User: What surface of the target, an HPt domain-containing protein from unclassified Bacteroidota, does this 74-residue minibinder cover?

Target: MINLNYLKVNTDNDVTMITALLEMYKSQIQVQKLGLQKAFDEKNWGELGEVAHKAKNSFQIVGMQDEANNLQQLEILCQKEQDIHLYKDFLDRFIVACDNSVKEIEDGIDLS

Starting binder: MTPREIAVLNKIKFLLGAIKFASRSMDKDELARFRDAFIAKVREQGTLDGIEAVIRKHRKALESMIVEYNKANQ

The predicted pose of the binder on its target:
């Protein structure tokens, strides 16, 4: 879930900046969703970790810290190529978080 | 460190992440304007000697990150 209070605090309630960050987030997270799925399907663990790193940054910006921590774990595991049997669970959670957050933005967020 | 200094550091951490995040959507000129606008807001809110000293303490790390960032986004 998008953390609006986190965005407000860190931007000093700058609605223009929050709007720009949310639009960039929406665009970037859709690319990262497809990229993480593709890297997983191709068993490209290096690319999986690189996309996880970018998605972690995207979740951090919108204050989705638990989801950012999830991707940080995946990034670390990919660097070591450890626990590959868990990568599907990380991916599935990530996709749900992406879809829910984008729907939340598209349904409208009260910036007032 | 005081709660006020922690709040400024948290905003600096957000700025660093936001610059990296925005670099994937903005060209270099747009990104520089975004960075400068954000820094101006932080200075406005955290302009105390102690907070400025904490910012100066981390200046070298910030400069290194910007150099590495510019290289990575060539």
């Amino acid at each position: 879930m998008i953390n609006l209070n986190y965005l407000k605090v860190n931007t000093d309630n700058d609605v223009t900046m929050i709007t720009a960050l949310l639009e960039m987030y929406k665009s970037q997270i859709q690319v990262q969703k497809l990229g993480l799925q593709k890297a997983f399907d191709e068993k490209n663990w290096g690319e999986l970790g690189e996309v996880a790193h970018k998605a972690k940054n995207s979740f951090q910006i919108v204050g989705m810290q638990d989801e950012a921590n999830n991707l940080q774990q995946l990034e670390i595991l990919c660097q070591k190529e450890q626990d590959i049997h868990l990568y599907k669970d990380f991916l599935d959670r990530f996709i749900v978080a992406c879809d829910n957050s984008v729907k939340e933005i598209e349904d409208g967020i009260d910036l007032s | 460190m005081t709660p006020r200094e922690i709040a400024v550091l948290n905003k600096i951490k957000f700025l660093l992440g936001a610059i990296k995040f925005a670099s994937r959507s903005m060209d270099k000129d747009e990104l520089a304007r975004f960075r400068d606008a954000f820094i101006a807001k932080v200075r406005e809110q955290g302009t105390l000697d102690g907070i400025e000293a904490v910012i100066r303490k981390h200046r070298k790390a910030l400069e290194s990150m910007i150099v590495e960032y510019n290289k990575a986004n060539q």

Expert: It covers a mostly helical face, with the target's nonpolar M17, L21, M24 and I61, the polar Q28, H53 and N57, and an acidic loop carrying D12 and D14. All structures and binding effects here are inferred by computation rather than observed.

User: The binder's K41, in helix 2, forms a salt bridge with the target's D14. Is K41Y a good idea or a bad idea for binding?

Expert: A bad idea; predicted binding drops sharply, and no reliable complex emerges. Tyrosine has no positive charge to offer the aspartate, which is the likely reason.

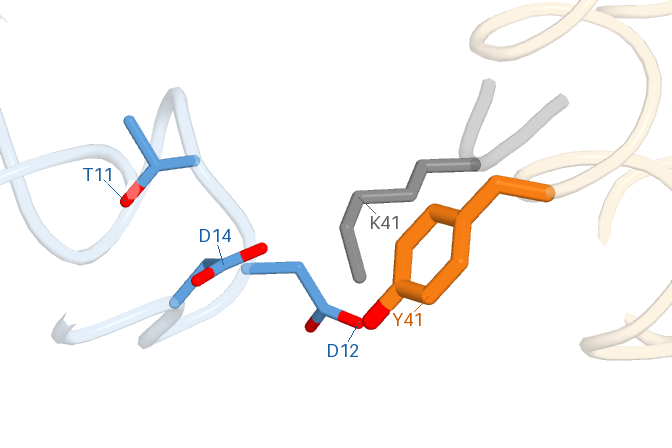
K41Y is overlaid on the earlier pose near the target's T11, D12 and D14, with the old side chain gray, the new one orange and target residues blue. Each close-up shows one of several predicted models, with close polar atoms joined by dashes; the text counts only contacts that most of the models share.

User: Back on the starting design, the binder's N10 grazes the target's N10, and its S25 rests on M24 and hydrogen-bonds to Q28. How do N10V, S25A and K41H together alter recognition?

Expert: Predicted recognition worsens greatly, leaving the binder's placement uncertain. Alanine lacks serine's hydroxyl and histidine is usually neutral, so two polar links may be lost, but the mutations cannot be judged separately.

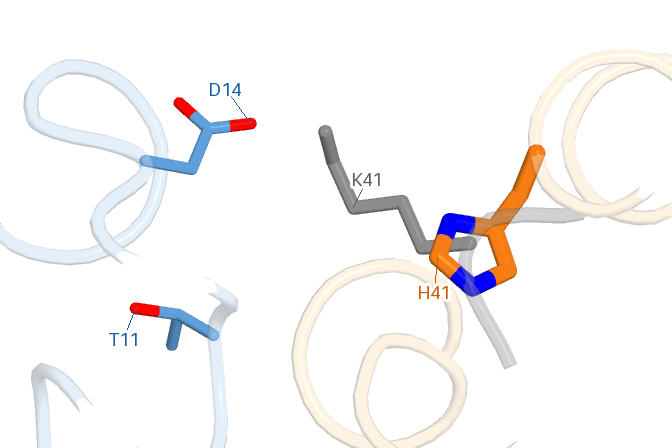
K41H is overlaid on the earlier pose beside the target's T11 and D14.

User: In binder helix 1, K11 brushes the target's V9 and N10, F14 lies against Y6, N10, T11, L21 and I61, and F21 against L21, M24, Y25, Q28, S58 and I61. Is K11Y with F14L and F21L an upgrade or a downgrade?

Expert: A large predicted downgrade, with no dependable binding mode. Leucine may be too small to replace those broad rings, though K11Y could contribute too.

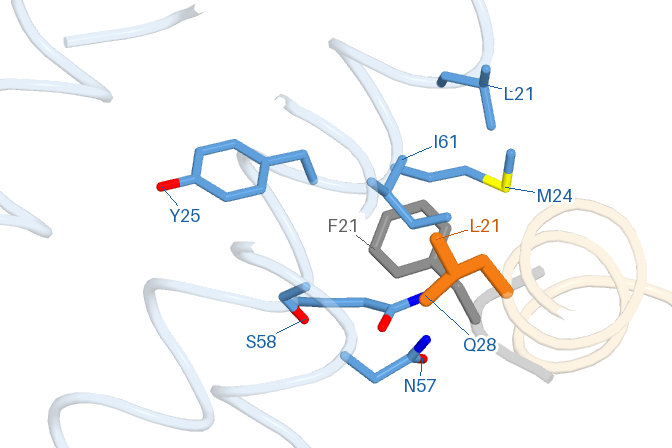
F21L is overlaid on the earlier pose among the target's L21, M24, Y25, Q28 and I61.

User: The binder's loop residue Q45 touches and hydrogen-bonds to the target's D12. Is Q45N an upgrade?

Expert: No, more of a sidegrade in the prediction, and it is not kept. The shorter asparagine still touches D12 but loses the hydrogen bond, suggesting that bond matters little.

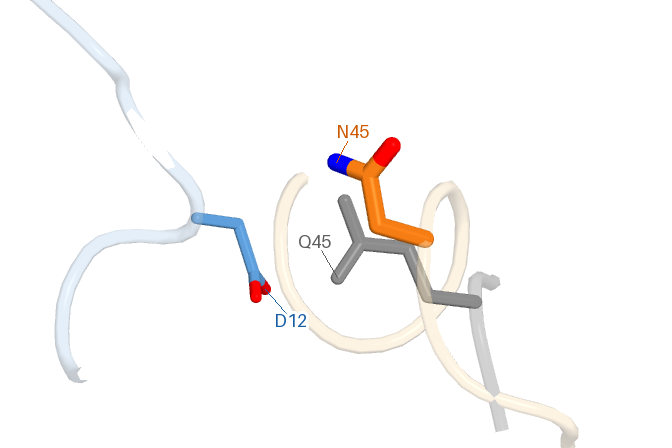
Q45N is shown beside the target's D12, with the old binder overlaid on the new pose.

User: The binder's F14 spans the target's Y6, N10, T11, L21 and I61. Does F14V alone reduce the hold?

Expert: Yes, the predicted hold is greatly reduced, and the binder finds no convincing position. Valine is nonpolar too, so this site probably needs the ring's size and shape.

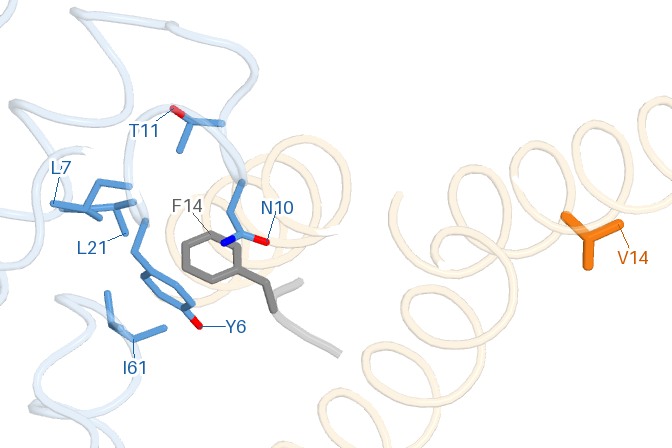
F14V is overlaid on the earlier pose near the target's Y6, N10, T11, L21 and I61.

User: The binder's K20 hydrogen-bonds to the target's H53, R24 bonds to Q28 and N57 while leaning on K54, and M26 touches M24. What do K20T, R24L and M26D do to affinity?

Expert: They lower predicted affinity steeply, and no trustworthy pose remains. Leucine cannot make arginine's hydrogen bonds, and threonine may fall short of H53, but no single cause is isolated.

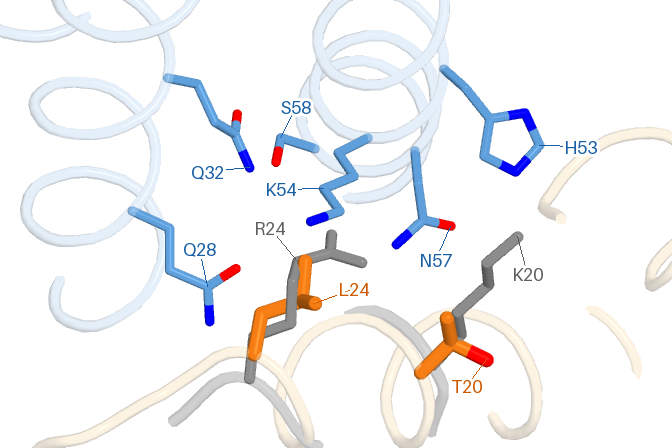
R24L and K20T are shown near the target's Q28, H53, K54 and N57.

User: The binder's A22 and S25 both contact the target's M24, with S25 bonded to Q28 and K20 to H53. Are K20V, A22E and S25W a good idea?

Expert: A bad idea; modelled binding falls a long way, without a settled complex. Possibly a charge and a bulky ring fit poorly beside M24, while valine offers H53 no hydrogen bond.

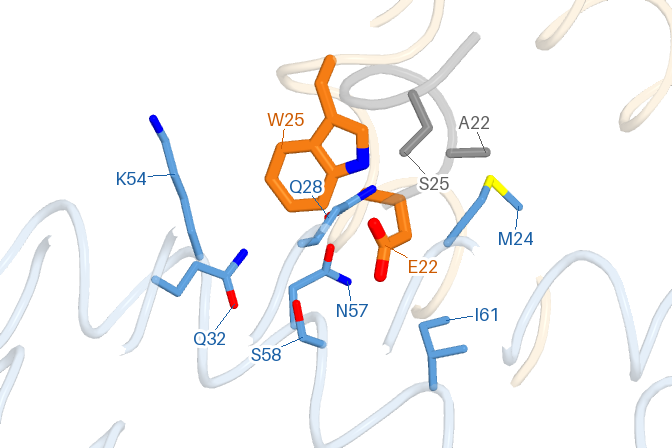
S25W and A22E are overlaid on the earlier pose near the target's M24 and Q28.

User: In binder helix 2, F34 covers the target's M17 and L21, and F38 meets M17. How do F34K and F38Q, plus A22D beside the target's M24, alter recognition?

Expert: Predicted recognition is far worse, and the docking is unresolved. All three put polar groups against nonpolar surface, which is probably costly, and losing both rings might also loosen the binder's fold.

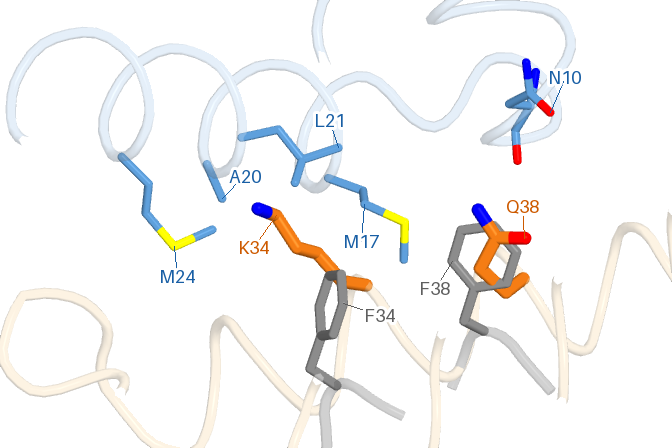
F34K and F38Q are overlaid on the earlier pose near the target's M17, L21 and M24.

User: Returning to the binder's K41 and its salt bridge with the target's D14, is K41M an upgrade or a downgrade?

Expert: A severe computed downgrade, again without a credible pose. Methionine is long and flexible like lysine but uncharged, strengthening the inference that the starting design depends on that charge.

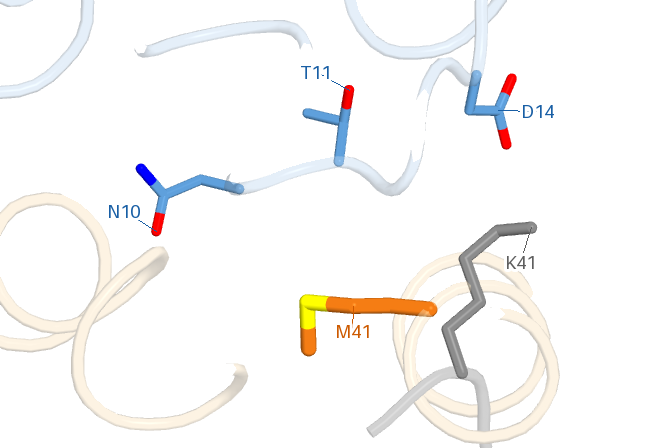
K41M is overlaid on the earlier pose beside the target's N10, T11 and D14.

User: The binder's A18, in helix 1, only just reaches the target's I61, while F38 meets M17 and K41 pairs with D14. Is A18Y with F38K and K41E an upgrade?

Expert: No, a major predicted downgrade, with no clear placement. Glutamate would likely repel D14 and lysine suits M17 poorly, so this says little about the tyrosine. The starting design remains the best design so far.

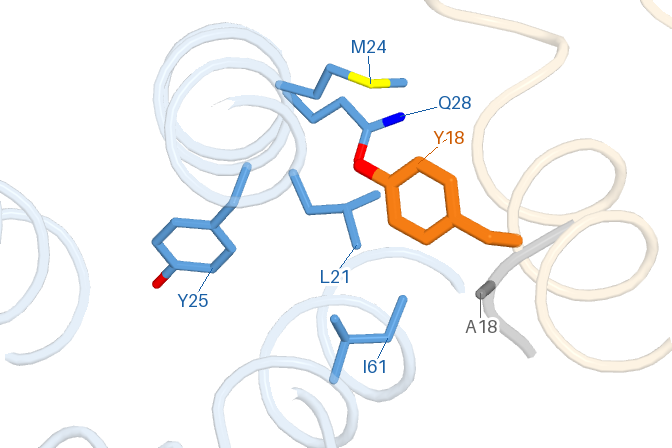
A18Y is shown near the target's L21, M24, Y25 and I61.

User: Does A18M alone, replacing that slight contact with the target's I61, reduce the hold?

Expert: No, the predicted hold becomes much firmer, and this candidate is now the best design so far. The methionine reaches the target's M17, L21 and I61, plausibly filling nonpolar space.

The pose also shifts, which may supply part of the gain. The binder's K20 and R24 now lean on the target's N57, and its R59 meets D12. Meanwhile its F14, A22 and F34 lose touch with the target's L21, M24 and M17, respectively.

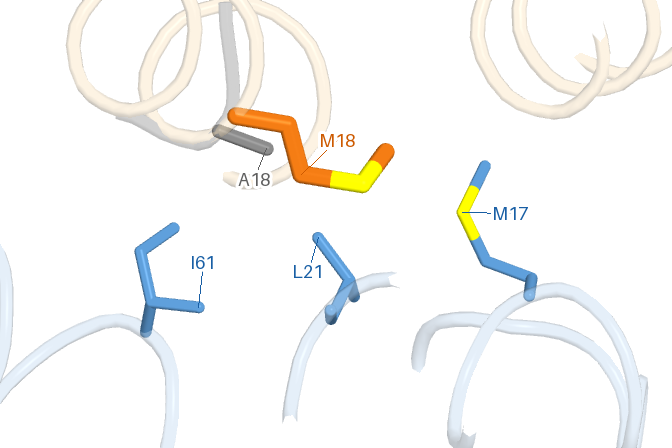
A18M is shown with the target's M17, L21 and I61.

User: With A18M kept, the binder's K20 contacts the target's H53 and N57, F21 sits among L21, M24, Y25, Q28, S58 and I61, and S25 meets M24 and Q28. What do K20E, F21M and S25Y do to affinity?

Expert: They lower it substantially in the prediction. The binder's E20 bonds to the target's N57 instead of H53, M21 no longer reaches L21 or Y25, and Y25 on the binder touches M24 and Q28 without serine's hydrogen bond. Its M26 also leaves M24. Losing the ring and that bond may explain the drop, though the effects are entangled.

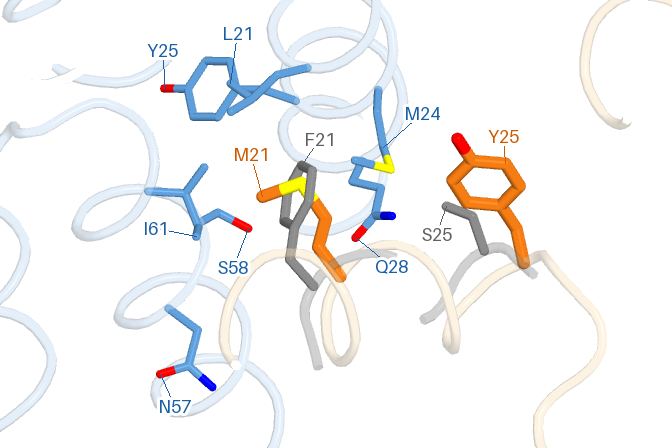
F21M and S25Y are shown near the target's L21, M24, Y25 and Q28.

User: The binder's F14 now touches the target's Y6, N10, T11 and I61, K20 meets H53 and N57, and Y69 in helix 3 rests on M24. Are F14Y, K20Y and Y69L a good idea?

Expert: A bad idea; expected binding plunges, and the complex is poorly defined. The added hydroxyl at binder position 14 might be hard to bury, but either other mutation could be responsible.

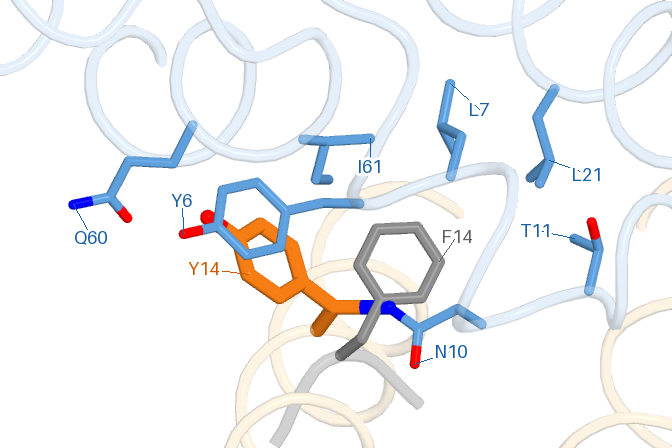
F14Y is shown near the target's Y6, N10, T11 and I61.

User: The binder's L62, in helix 3, skims the target's M17. How does L62Y alter recognition?

Expert: Predicted recognition worsens markedly. The tyrosine makes no lasting target contact, and the binder's F14, M18 and K20 lose their packing against the target's I61, M17 and N57, respectively. Perhaps the larger ring disturbs how the binder's helices sit together.

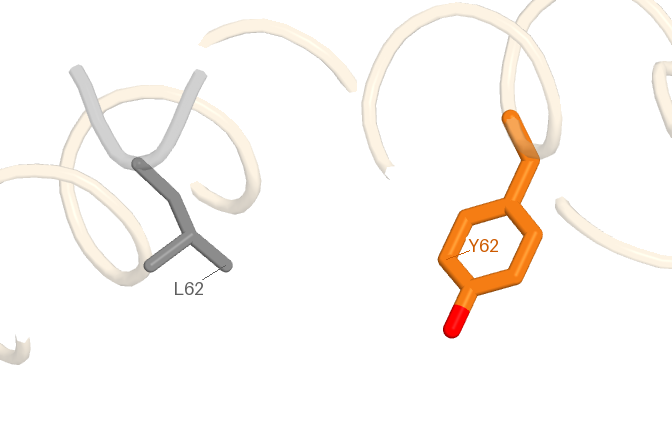
L62Y is shown with the old binder overlaid on the new pose and no target residue close enough to draw.

User: Still on the A18M design, the binder's M18 contacts the target's M17, L21 and I61, K20 contacts H53 and N57, and M26 touches M24. Is M18A with K20E and M26L an upgrade or a downgrade?

Expert: A predicted upgrade, making this candidate the best design so far. The restored A18 hardly reaches the target's I61, E20 keeps the H53 hydrogen bond and N57 contact, and L26 has no stable target contact. The binder's F14 gains the target's L7 and L21, and its L62 settles on M17.

That extra packing may compensate for the methionine, and glutamate may suit a site near the target's K54. No mutation earns the credit alone, and K20E also appeared in a much poorer candidate.

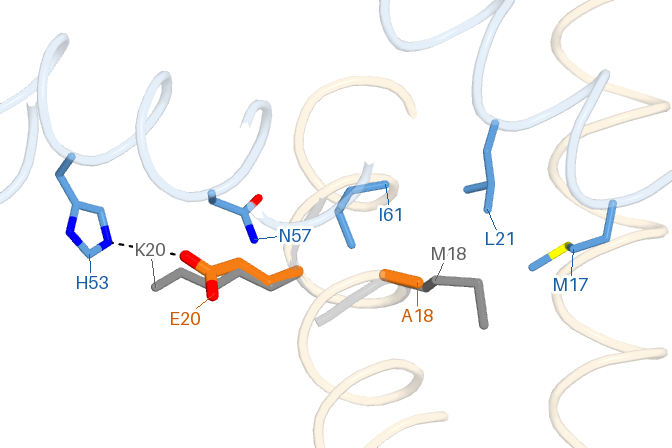
K20E and M18A are shown near the target's M17, L21, H53, N57 and I61.

User: In this new background, the binder's A18 again just grazes the target's I61. Is A18I an upgrade?

Expert: No, the prediction is a sidegrade, so alanine stays. Isoleucine reaches the target's M17, L21 and I61, and the binder's K11 gains N10. However, its F14 loses L21 and its L62 loses M17, so the gains and losses plausibly cancel.

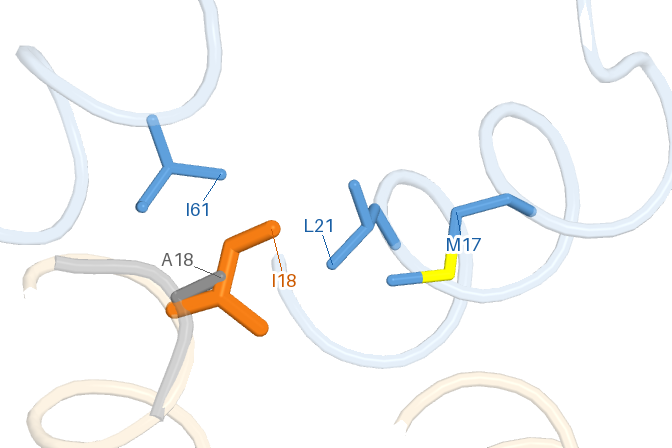
A18I is shown with the target's M17, L21 and I61.

User: The binder's P3, at the start of helix 1, has no persistent target contact. Does P3E reduce the hold?

Expert: No, the predicted hold is essentially unaffected, and the mutation is not kept. Glutamate also stays clear of the target, which probably explains it.

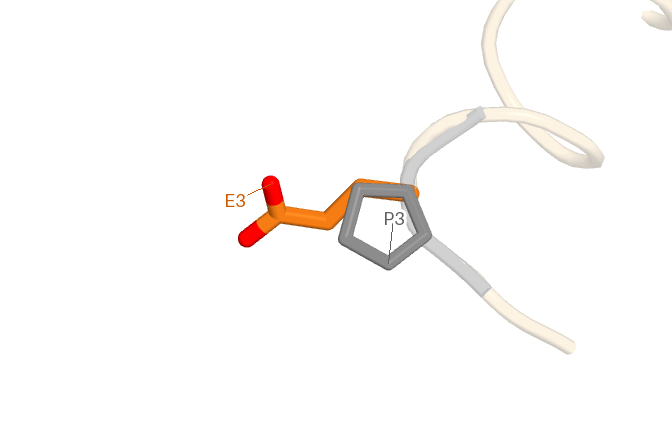
P3E is shown with no target residue close enough to draw.

User: Which design comes out best overall?

Expert: The one carrying K20E and M26L, with position 18 back to alanine. It is predicted to bind far better than the start, with a confidently modelled interface.

Final binder: MTPREIAVLNKIKFLLGAIEFASRSLDKDELARFRDAFIAKVREQGTLDGIEAVIRKHRKALESMIVEYNKANQ

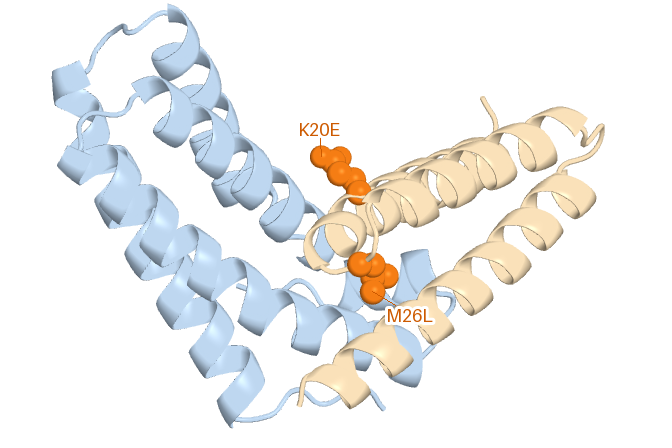
The whole final complex is shown, target pale blue and binder pale orange, with side chains that differ from the start as orange spheres.

User: What does this target want from a binder?

Expert: The predictions favor two phenylalanines on binder helix 1: F14 against the target's Y6, L7, N10, T11 and L21, and F21 against L21, M24, Y25 and I61. Only F14 was mutated alone, so its case is stronger. Nearby, the binder's polar E20, R24 and S25 hydrogen-bond to the target's H53, N57 and Q28, respectively, and its G17 backbone bonds to N57. In helix 3, the binder's L62, I66 and Y69 cover the target's M17, A20 and M24.

The target's acidic loop appears to want positive partners. The binder's K41 serves at the start, while in the final model K11 and R59 pair with D12, and K60 with D14. Extra nonpolar bulk at binder position 18 helps in one background but is not required.

The predictions argue against shrinking the two rings, bringing tyrosine into position 62, leaving the acidic loop without a positive partner and, more tentatively, placing charges against the target's nonpolar patch.